Substitutions in a minibinder against a Synechococcales DUF1810 protein

The starting design is a helical minibinder of 91 residues, modeled against a DUF1810 domain-containing protein from Synechococcales, possibly a single domain of it. All structures and binding effects here are computed, and none has been checked by experiment.

Target: MTQKDLHRFFQAQNNGSPSTYNSALAELAIGRKTGHWIWFVLPQLAGLGHSEMAKRYGLADLEEARDYLADPLLGQRLQAVISVIDEQLNQPAQSLELLMGGELDAAKTVSSLTLFEAAGMKSATLLLDRVGRRCERTLHKCRSDSQIDHQTL

Starting design: MSKKKLIKLAIEIILEIVELIREIFALIRAIRNGGSDEEISEPLQKLVFSFEYLYELVWDFQDAFFKLLRRENGLDDDDDEDEEEEEEEER

Co-folded model of the target and the binder:
């Protein structure tokens, strides 16, 4: 079940004391993700994941990713997360895989950043360039969306 | 390269199972201590999220395993380009 309104992200990120969002930042600042928050803190394009969480928090298309980025709170939080990841990668012994607690979440991070790069987020572009990876399935789906958008404009 | 991927996924699965077990015990403790709905719902949510993560790991393991079996038995033609795309996008 994929919700198309952004409220699901507010609810997930604001849940708890400290909030899940603040816990995610703290984990990344320490240098190791340990909680399972990737789906709603670094959302990826719908259709890429197989769990109910991946389905629930998938962004439907590039337009929803743009709406997410344009939201004053969600966009700011995404920028803060990207900034902490970027800072952690300054450590010589750090890698995205180590930081994110495994390759599965490293790949989800790349997929999310690739989507937000397509949505126009320059800091996502810079981090992806630094990591040297992009998610090809996301690029392919976003090119299809862009072609459809050009066709209607 | 496929066998290394399977071993890596198996290790991740084992580590997640250990975490799941820890979270089950945390839930049991919260219930035994007469926890409020809030005190029980937090470890329950962590357990649910850990199960969802394990499901994704197991799905990747099964996919990698059956792709390896098809290639070793000669059933898989060179049209399985999705393997690299799935690795990048689902990991």
């Amino acid at each position: 079940m994929t919700q198309k309104d952004l409220h699901r992200f507010f609810q997930a990120q604001n849940n708890g004391s400290p909030s899940t969002y603040n816990s995610a930042l703290a984990e990344l600042a320490i240098g190791r993700k340990t909680g399972h928050w990737i789906w709603f803190v670094l959302p990826q394009l719908a259709g890429l994941g197989h769990s109910e969480m991946a389905k629930r928090y998938g962004l439907a298309d590039l337009e929803e990713a743009r709406d997410y980025l344009a939201d004053p709170l969600l966009g700011q939080r995404l920028q803060a997360v990207i900034s902490v990841i970027d800072e952690q990668l300054n450590q010589p012994a750090q890698s995205l895989e180590l930081l994110m607690g495994g390759e599965l979440d490293a790949a989800k991070t790349v997929s999310s950043l690739t989507l937000f790069e397509a949505a126009g987020m320059k800091s996502a572009t810079l981090l992806l360039d630094r990591v040297g990876r992009r998610c090809e399935r996301t690029l392919h789906k976003c090119r299809s969306d862009s072609q459809i958008d050009h066709q209607t404009l | 390269m496929s066998k290394k991927k399977l071993i890596k996924l198996a290790i991740e699965i084992i580590l997640e199972i250990v975490e799941l077990i820890r979270e089950i015990f945390a839930l049991i403790r919260a219930i035994r201590n007469g926890g409020s709905d809030e005190e029980i719902s937090e470890p329950l949510q962590k357990l649910v999220f850990s199960f969802e993560y394990l499901y994704e790991l197991v799905w990747d393991f099964q996919d990698a395993f059956f792709k390896l079996l098809r290639r070793e038995n000669g059933l898989d033609d060179d049209d399985d380009e999705d393997e690299e795309e799935e690795e990048e996008e689902e990991r």

The binder sits mainly on its second helix. Its Phe49 lies against target His36, Trp39, Phe40 and Met53, and its Tyr53 against target His36, Trp39, Leu104 and Asp105. Binder Glu52 hydrogen bonds to the backbone of target Glu52 and Met53, while binder Glu56 hydrogen bonds to target Trp39 and Ser51 and forms a salt bridge with Lys108. Binder Tyr55 and Trp59 meet target His50, Leu57 meets target Leu104, and Gln45 hydrogen bonds to target Asn15. From the first helix, Lys8 pairs with target Glu97 and Glu16 hydrogen bonds to target His36.

Each trial makes substitutions in the binder and is compared with the current lead, initially this design.

Trial 1. F49Y + E85D is predicted to leave binding about unchanged. Tyr49 keeps the phenylalanine's contacts with target Trp39, Phe40 and Met53 but loses His36 as the binder settles differently. This largely hydrophobic patch appears to tolerate the added hydroxyl. Position 85, in the third helix, has no lasting target contact with either side chain. Neither substitution is kept.

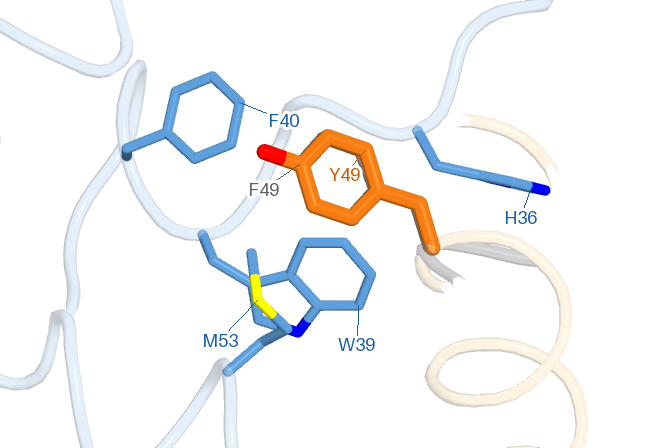
F49Y beside target His36, Trp39, Phe40 and Met53, with the old side chain gray, the new one orange and target residues blue. These views use one predicted model apiece and draw its polar contacts as dashes; the text follows the consensus of the predictions, so the two can differ.

Trial 2. E56M + E90N is predicted to impair binding severely, and the variant cannot be placed reliably on the target. Methionine has no carboxylate to replace Glu56's bonds to target Trp39, Ser51 and Lys108. That loss is the likelier cause, since binder Glu90 makes no stable contact, but the pair is not separated. The starting design remains the current lead.

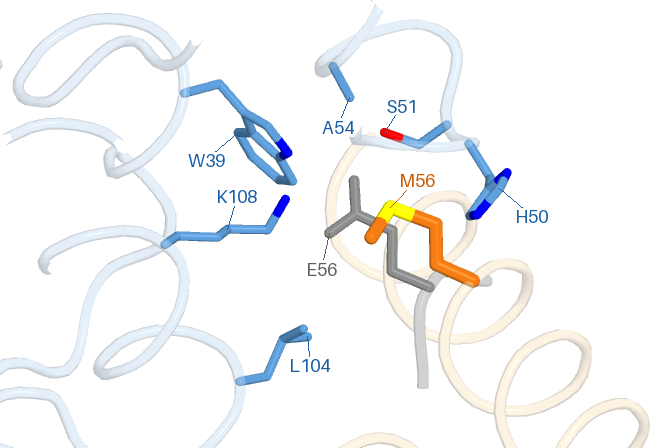
E56M, overlaid on the earlier pose, near target Trp39, Ser51 and Lys108.

Trial 3. With E12D + E56R, binding is predicted to diminish sharply, and no dependable binding position emerges. Arginine would bring a positive charge toward target Lys108, plausibly turning attraction into repulsion. Binder Glu12 only grazes target Gly102, Glu103 and Leu104, though its shortening could contribute. Both substitutions are dropped.

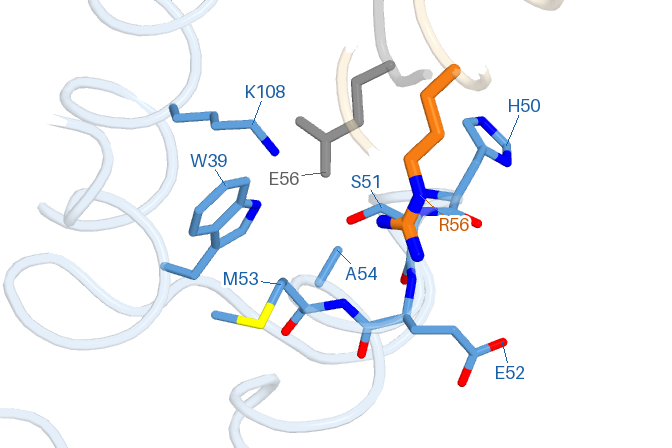
E56R, overlaid on the earlier pose, near target Trp39, Ser51 and Lys108.

Trial 4. F49Y + W59E is predicted to improve binding. Tyr49 holds the same target partners as the phenylalanine, including His36. Further along the second helix, Glu59 still lies against target His50 and adds a hydrogen bond that the tryptophan lacked, while binder Glu52 loses contact with target Ser51. Since F49Y came with no gain in trial 1, the polar partner for His50 is the more likely source. This variant becomes the current lead.

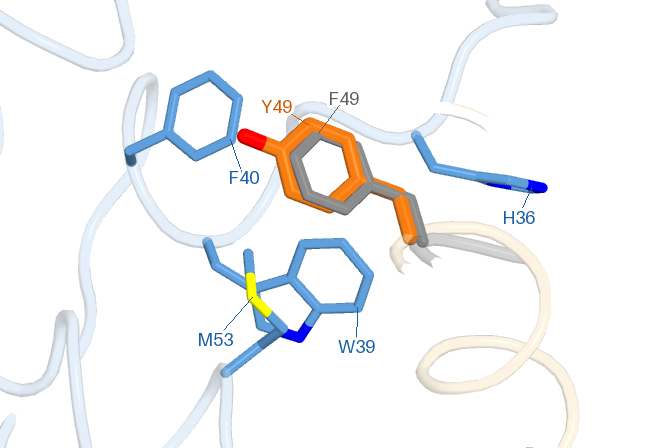
F49Y among target His36, Trp39, Phe40 and Met53.

Trial 5. S50A + D82W is predicted to impair binding greatly, leaving the binder's placement uncertain. Binder Ser50, in the second helix, only brushes target His36, and Asp82, in the third, has no consistent partner. The substitutions remove a hydroxyl and exchange a charge for a bulky ring, but the known contacts do not explain so large a loss. The current lead stands.

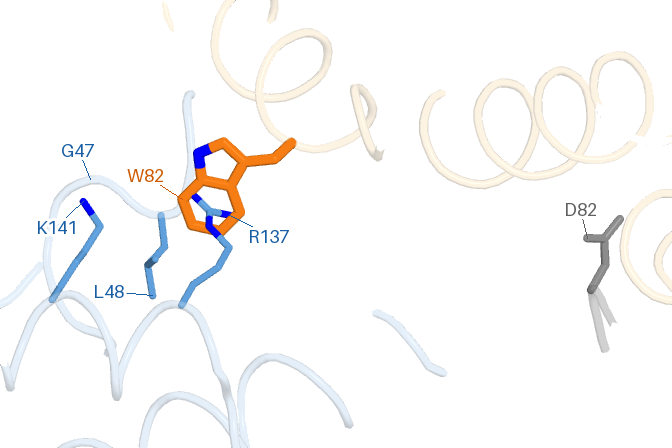
D82W, overlaid on the earlier pose, with target Gly47, Leu48, Arg137 and Lys141.

Trial 6. For Q45H + E90W, binding is predicted to diminish markedly. His45 hydrogen bonds to target Asn15, which Gln45 hardly reaches in the current lead, and Trp90 finds no regular partner. The binder repositions, and its Glu12 no longer sits near the like charge of target Glu97. These changes look harmless or helpful and do not account for the outcome. The pair is discarded.

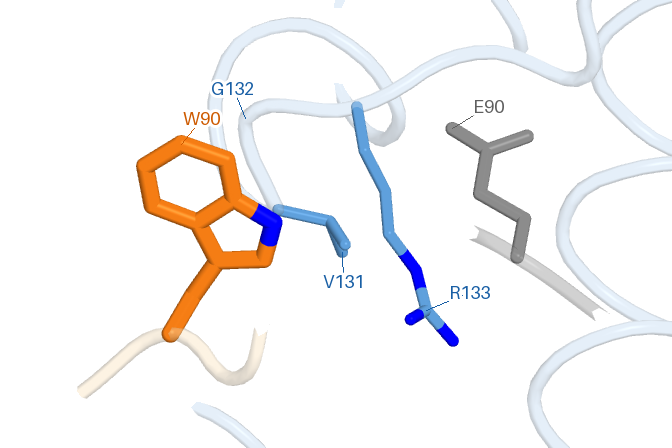
E90W, with the old binder overlaid on the new pose, near target Val131, Gly132 and Arg133.

Trial 7. S50L + E56I is predicted to impair binding heavily, with no credible model of the complex. Isoleucine cannot accept hydrogen bonds from target Trp39 and Ser51 or pair with Lys108, which fits the earlier losses when position 56 gave up its acid. Leu50 may also crowd target His36, so the cause remains ambiguous. Neither is carried forward.

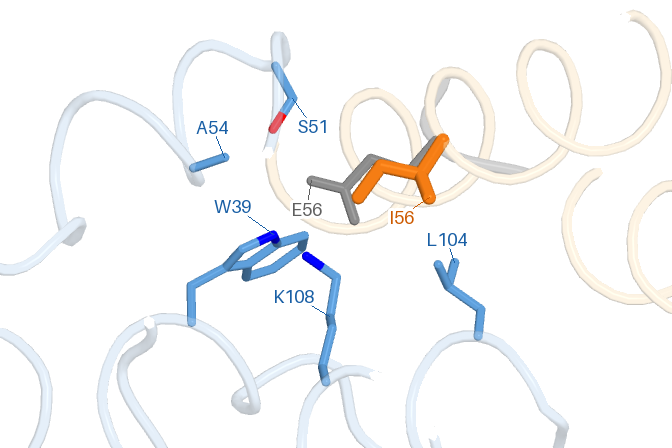
E56I, overlaid on the earlier pose, near target Trp39, Ser51, Leu104 and Lys108.

Trial 8. Y53A + R91P is predicted to diminish binding. Ala53 still touches target His36 and Trp39, but it no longer reaches Leu104 and Asp105, and the binder moves. The tyrosine ring probably helps by spanning these two parts of the site. The binder's last residue, 91, has no persistent contact before or after. The current lead is retained.

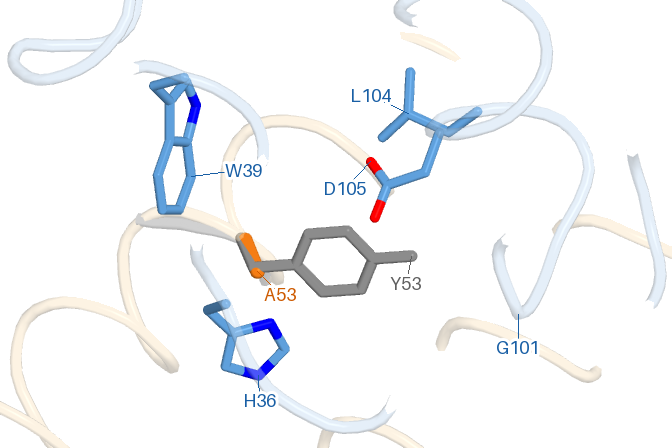
Y53A between target His36, Trp39, Leu104 and Asp105.

Trial 9. Y53N + D76P is predicted to impair binding drastically, and the binder finds no trustworthy position. Asparagine, like alanine, lacks the broad ring that lay against target His36, Trp39, Leu104 and Asp105. Binder Asp76 is a loop residue without a stable target partner, but proline could constrain that loop and add to the loss. Both are set aside.

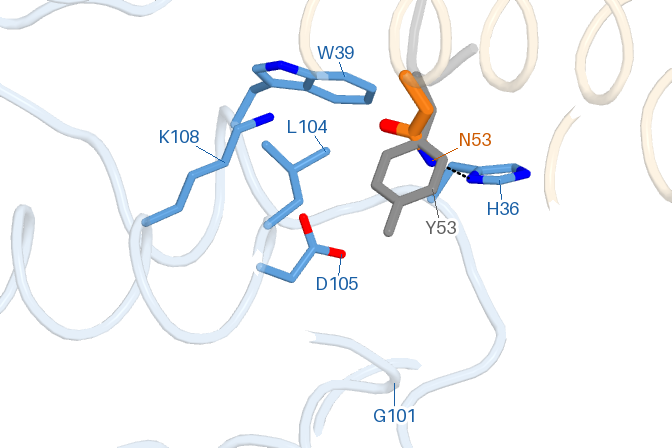
Y53N near target His36, Trp39, Leu104 and Asp105.

Trial 10. E81G + E84S is predicted to make little difference to binding. Both positions lie in the binder's acidic third helix and form no lasting target contact in either version. These two charges seem dispensable, and the current lead stays.

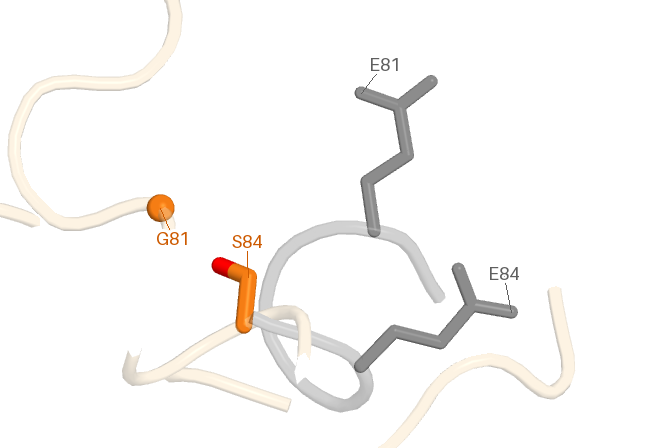
E81G and E84S, with the old binder overlaid on the new pose and no target residue near enough to draw.

Trial 11. Binding is predicted to diminish with E59R + D60K. Arg59 stays against target His50 but loses the glutamate's hydrogen bond, consistent with that histidine favoring an acceptor here. Lys60 only skims target Glu103 and Leu104, much as Asp60 skimmed Leu104, and gains no salt bridge in compensation. The pair is not adopted.

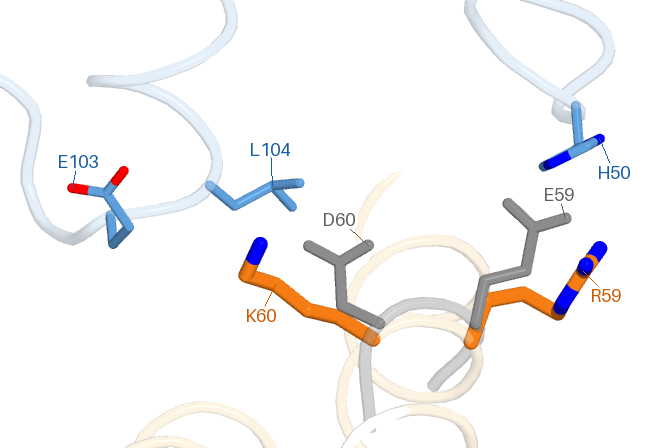
E59R and D60K with target His50, Glu103 and Leu104.

Trial 12. E16K + E52D is predicted to impair binding profoundly, and the modeled placement becomes unreliable. Lysine cannot accept a hydrogen bond from target His36 as binder Glu16 may. Aspartate shortens the side chain that lay against target Trp39 and bonded to the backbone of target Glu52 and Met53. Either anchor could be disrupted, and their effects cannot be told apart. The current lead holds.

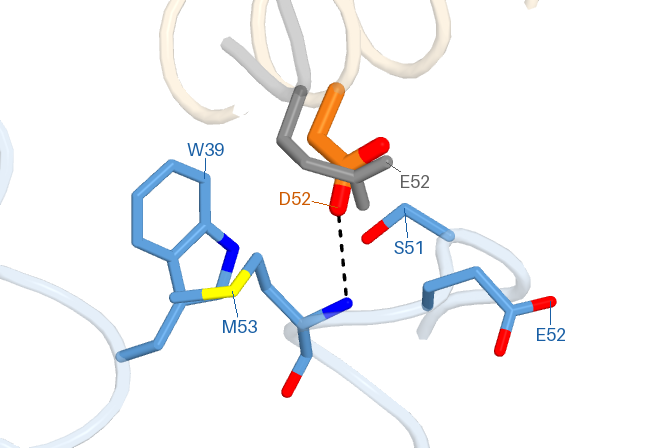
Binder E52D beside target Trp39, Ser51, Glu52 and Met53.

Trial 13. D60F + E90D is predicted to boost binding. Where Asp60 made only a glancing contact with target Leu104, Phe60 rests against both Glu103 and Leu104, and the binder adjusts its position. Covering the leucine with a hydrophobic ring is a plausible reason, as position 90 still has no stable partner, though neither substitution is tested alone. Both enter the current lead.

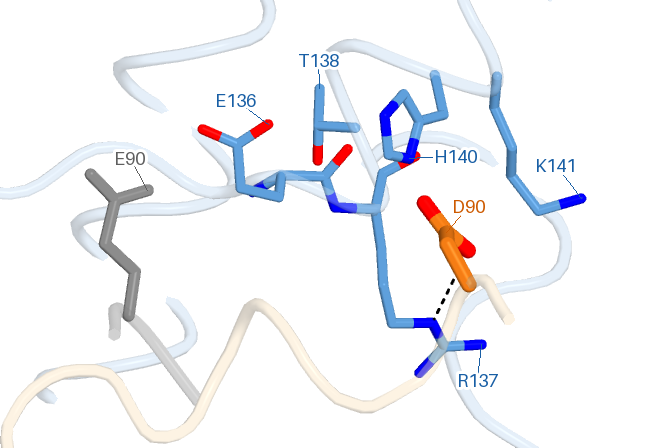
E90D, with the old binder overlaid on the new pose, near target Glu136, Arg137, His140 and Lys141.

Trial 14. E19R + E56D is predicted to improve binding. In the first helix, Glu19 had no consistent partner, whereas Arg19 lies along target His36 and hydrogen bonds to it and to the Thr34 backbone. Asp56 preserves the bonds to target Trp39, Ser51 and Lys108, with its close packing now against Lys108. As the binder resettles, its Glu59 gains a bond to the target His50 backbone and its Phe60 reaches target Ala107, while its Glu16 lies less closely against His36. Arginine's reach and the retained acid may both matter. This variant is the new current lead.

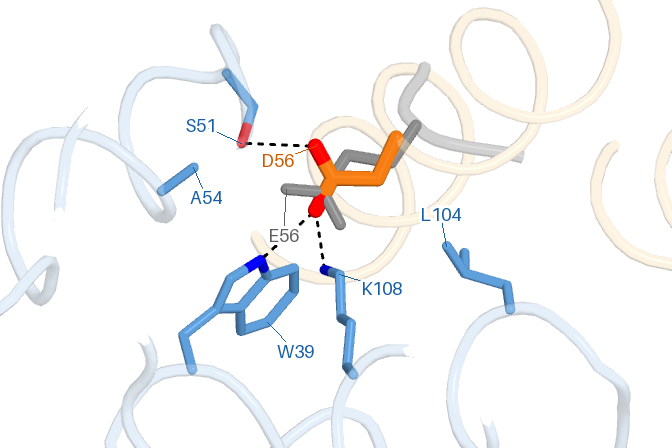
E56D with target Trp39, Ser51, Leu104 and Lys108.

Trial 15. K8R + D82W is predicted to leave binding essentially level. Binder Lys8 has no regular partner in the current lead, and Arg8 forms a salt bridge with target Glu103 as the binder shifts. Such a peripheral pair may gain little over contact with water. Trp82 makes no lasting contact, and neither substitution is kept.

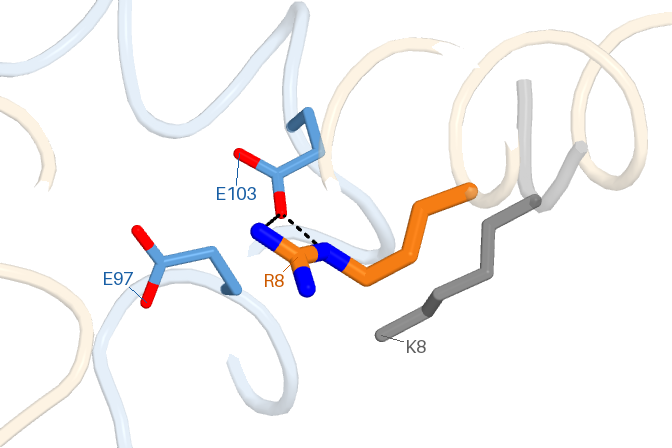
K8R near target Glu97 and Glu103.

Trial 16. With E52N + D82W, binding is predicted to stay much the same. Asn52 keeps the backbone hydrogen bonds to target Glu52 and Met53 and lies against Trp39, Ser51 and Met53, while binder Glu16 regains close contact with target His36. Trp82 again has no stable partner. Position 52 thus appears to need neither a charge nor glutamate's length, which casts more suspicion on E16K in trial 12. The current lead is unchanged.

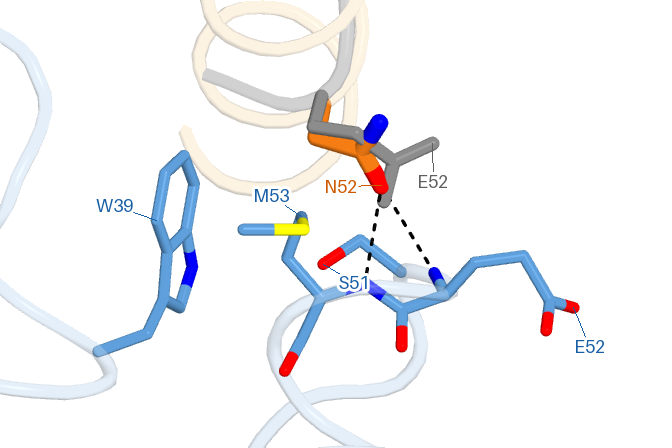
Binder E52N beside target Trp39, Ser51, Glu52 and Met53.

The best design is that of trial 14, carrying E19R + F49Y + E56D + W59E + D60F + E90D. It is predicted to improve binding greatly over the start, and its interface is modeled with confidence.

Final design: MSKKKLIKLAIEIILEIVRLIREIFALIRAIRNGGSDEEISEPLQKLVYSFEYLYDLVEFFQDAFFKLLRRENGLDDDDDEDEEEEEEEDR

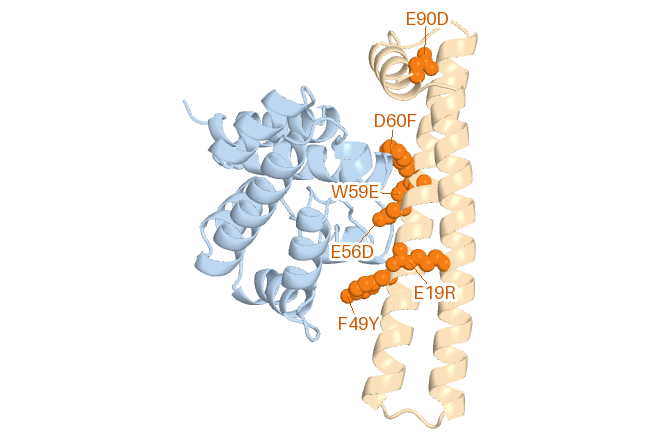
The final complex, with the target pale blue, the binder pale orange and the side chains that differ from the start as orange spheres.

For this target, the predictions favor a helix that combines aromatic packing with well-placed hydrogen bonds. Binder position 56 wants an acid, Asp or Glu, for target Trp39, Ser51 and Lys108. Position 53 favors a large ring such as Tyr spanning target His36 and Trp39 to Leu104, and position 49 takes Phe or Tyr against target Trp39, Phe40 and Met53. Position 52 accepts Glu or Asn for the target backbone. Binder Glu59, alongside Tyr55, suits target His50, and binder Phe60, alongside Leu57, covers target Leu104. From the first helix, Glu16 and Arg19 engage target His36.

The predictions disfavor hydrophobic or basic residues at binder position 56, small ones at 53, and the pairs E59R + D60K, E16K + E52D and Q45H + E90W. Binder Ser50 is best left alone, since both replacements accompany large predicted losses and D82W, paired with one of them, is tolerated in later designs. The acidic tail offers no lasting contacts to build on. Because every substitution was made in a pair, these single-position preferences remain inferences.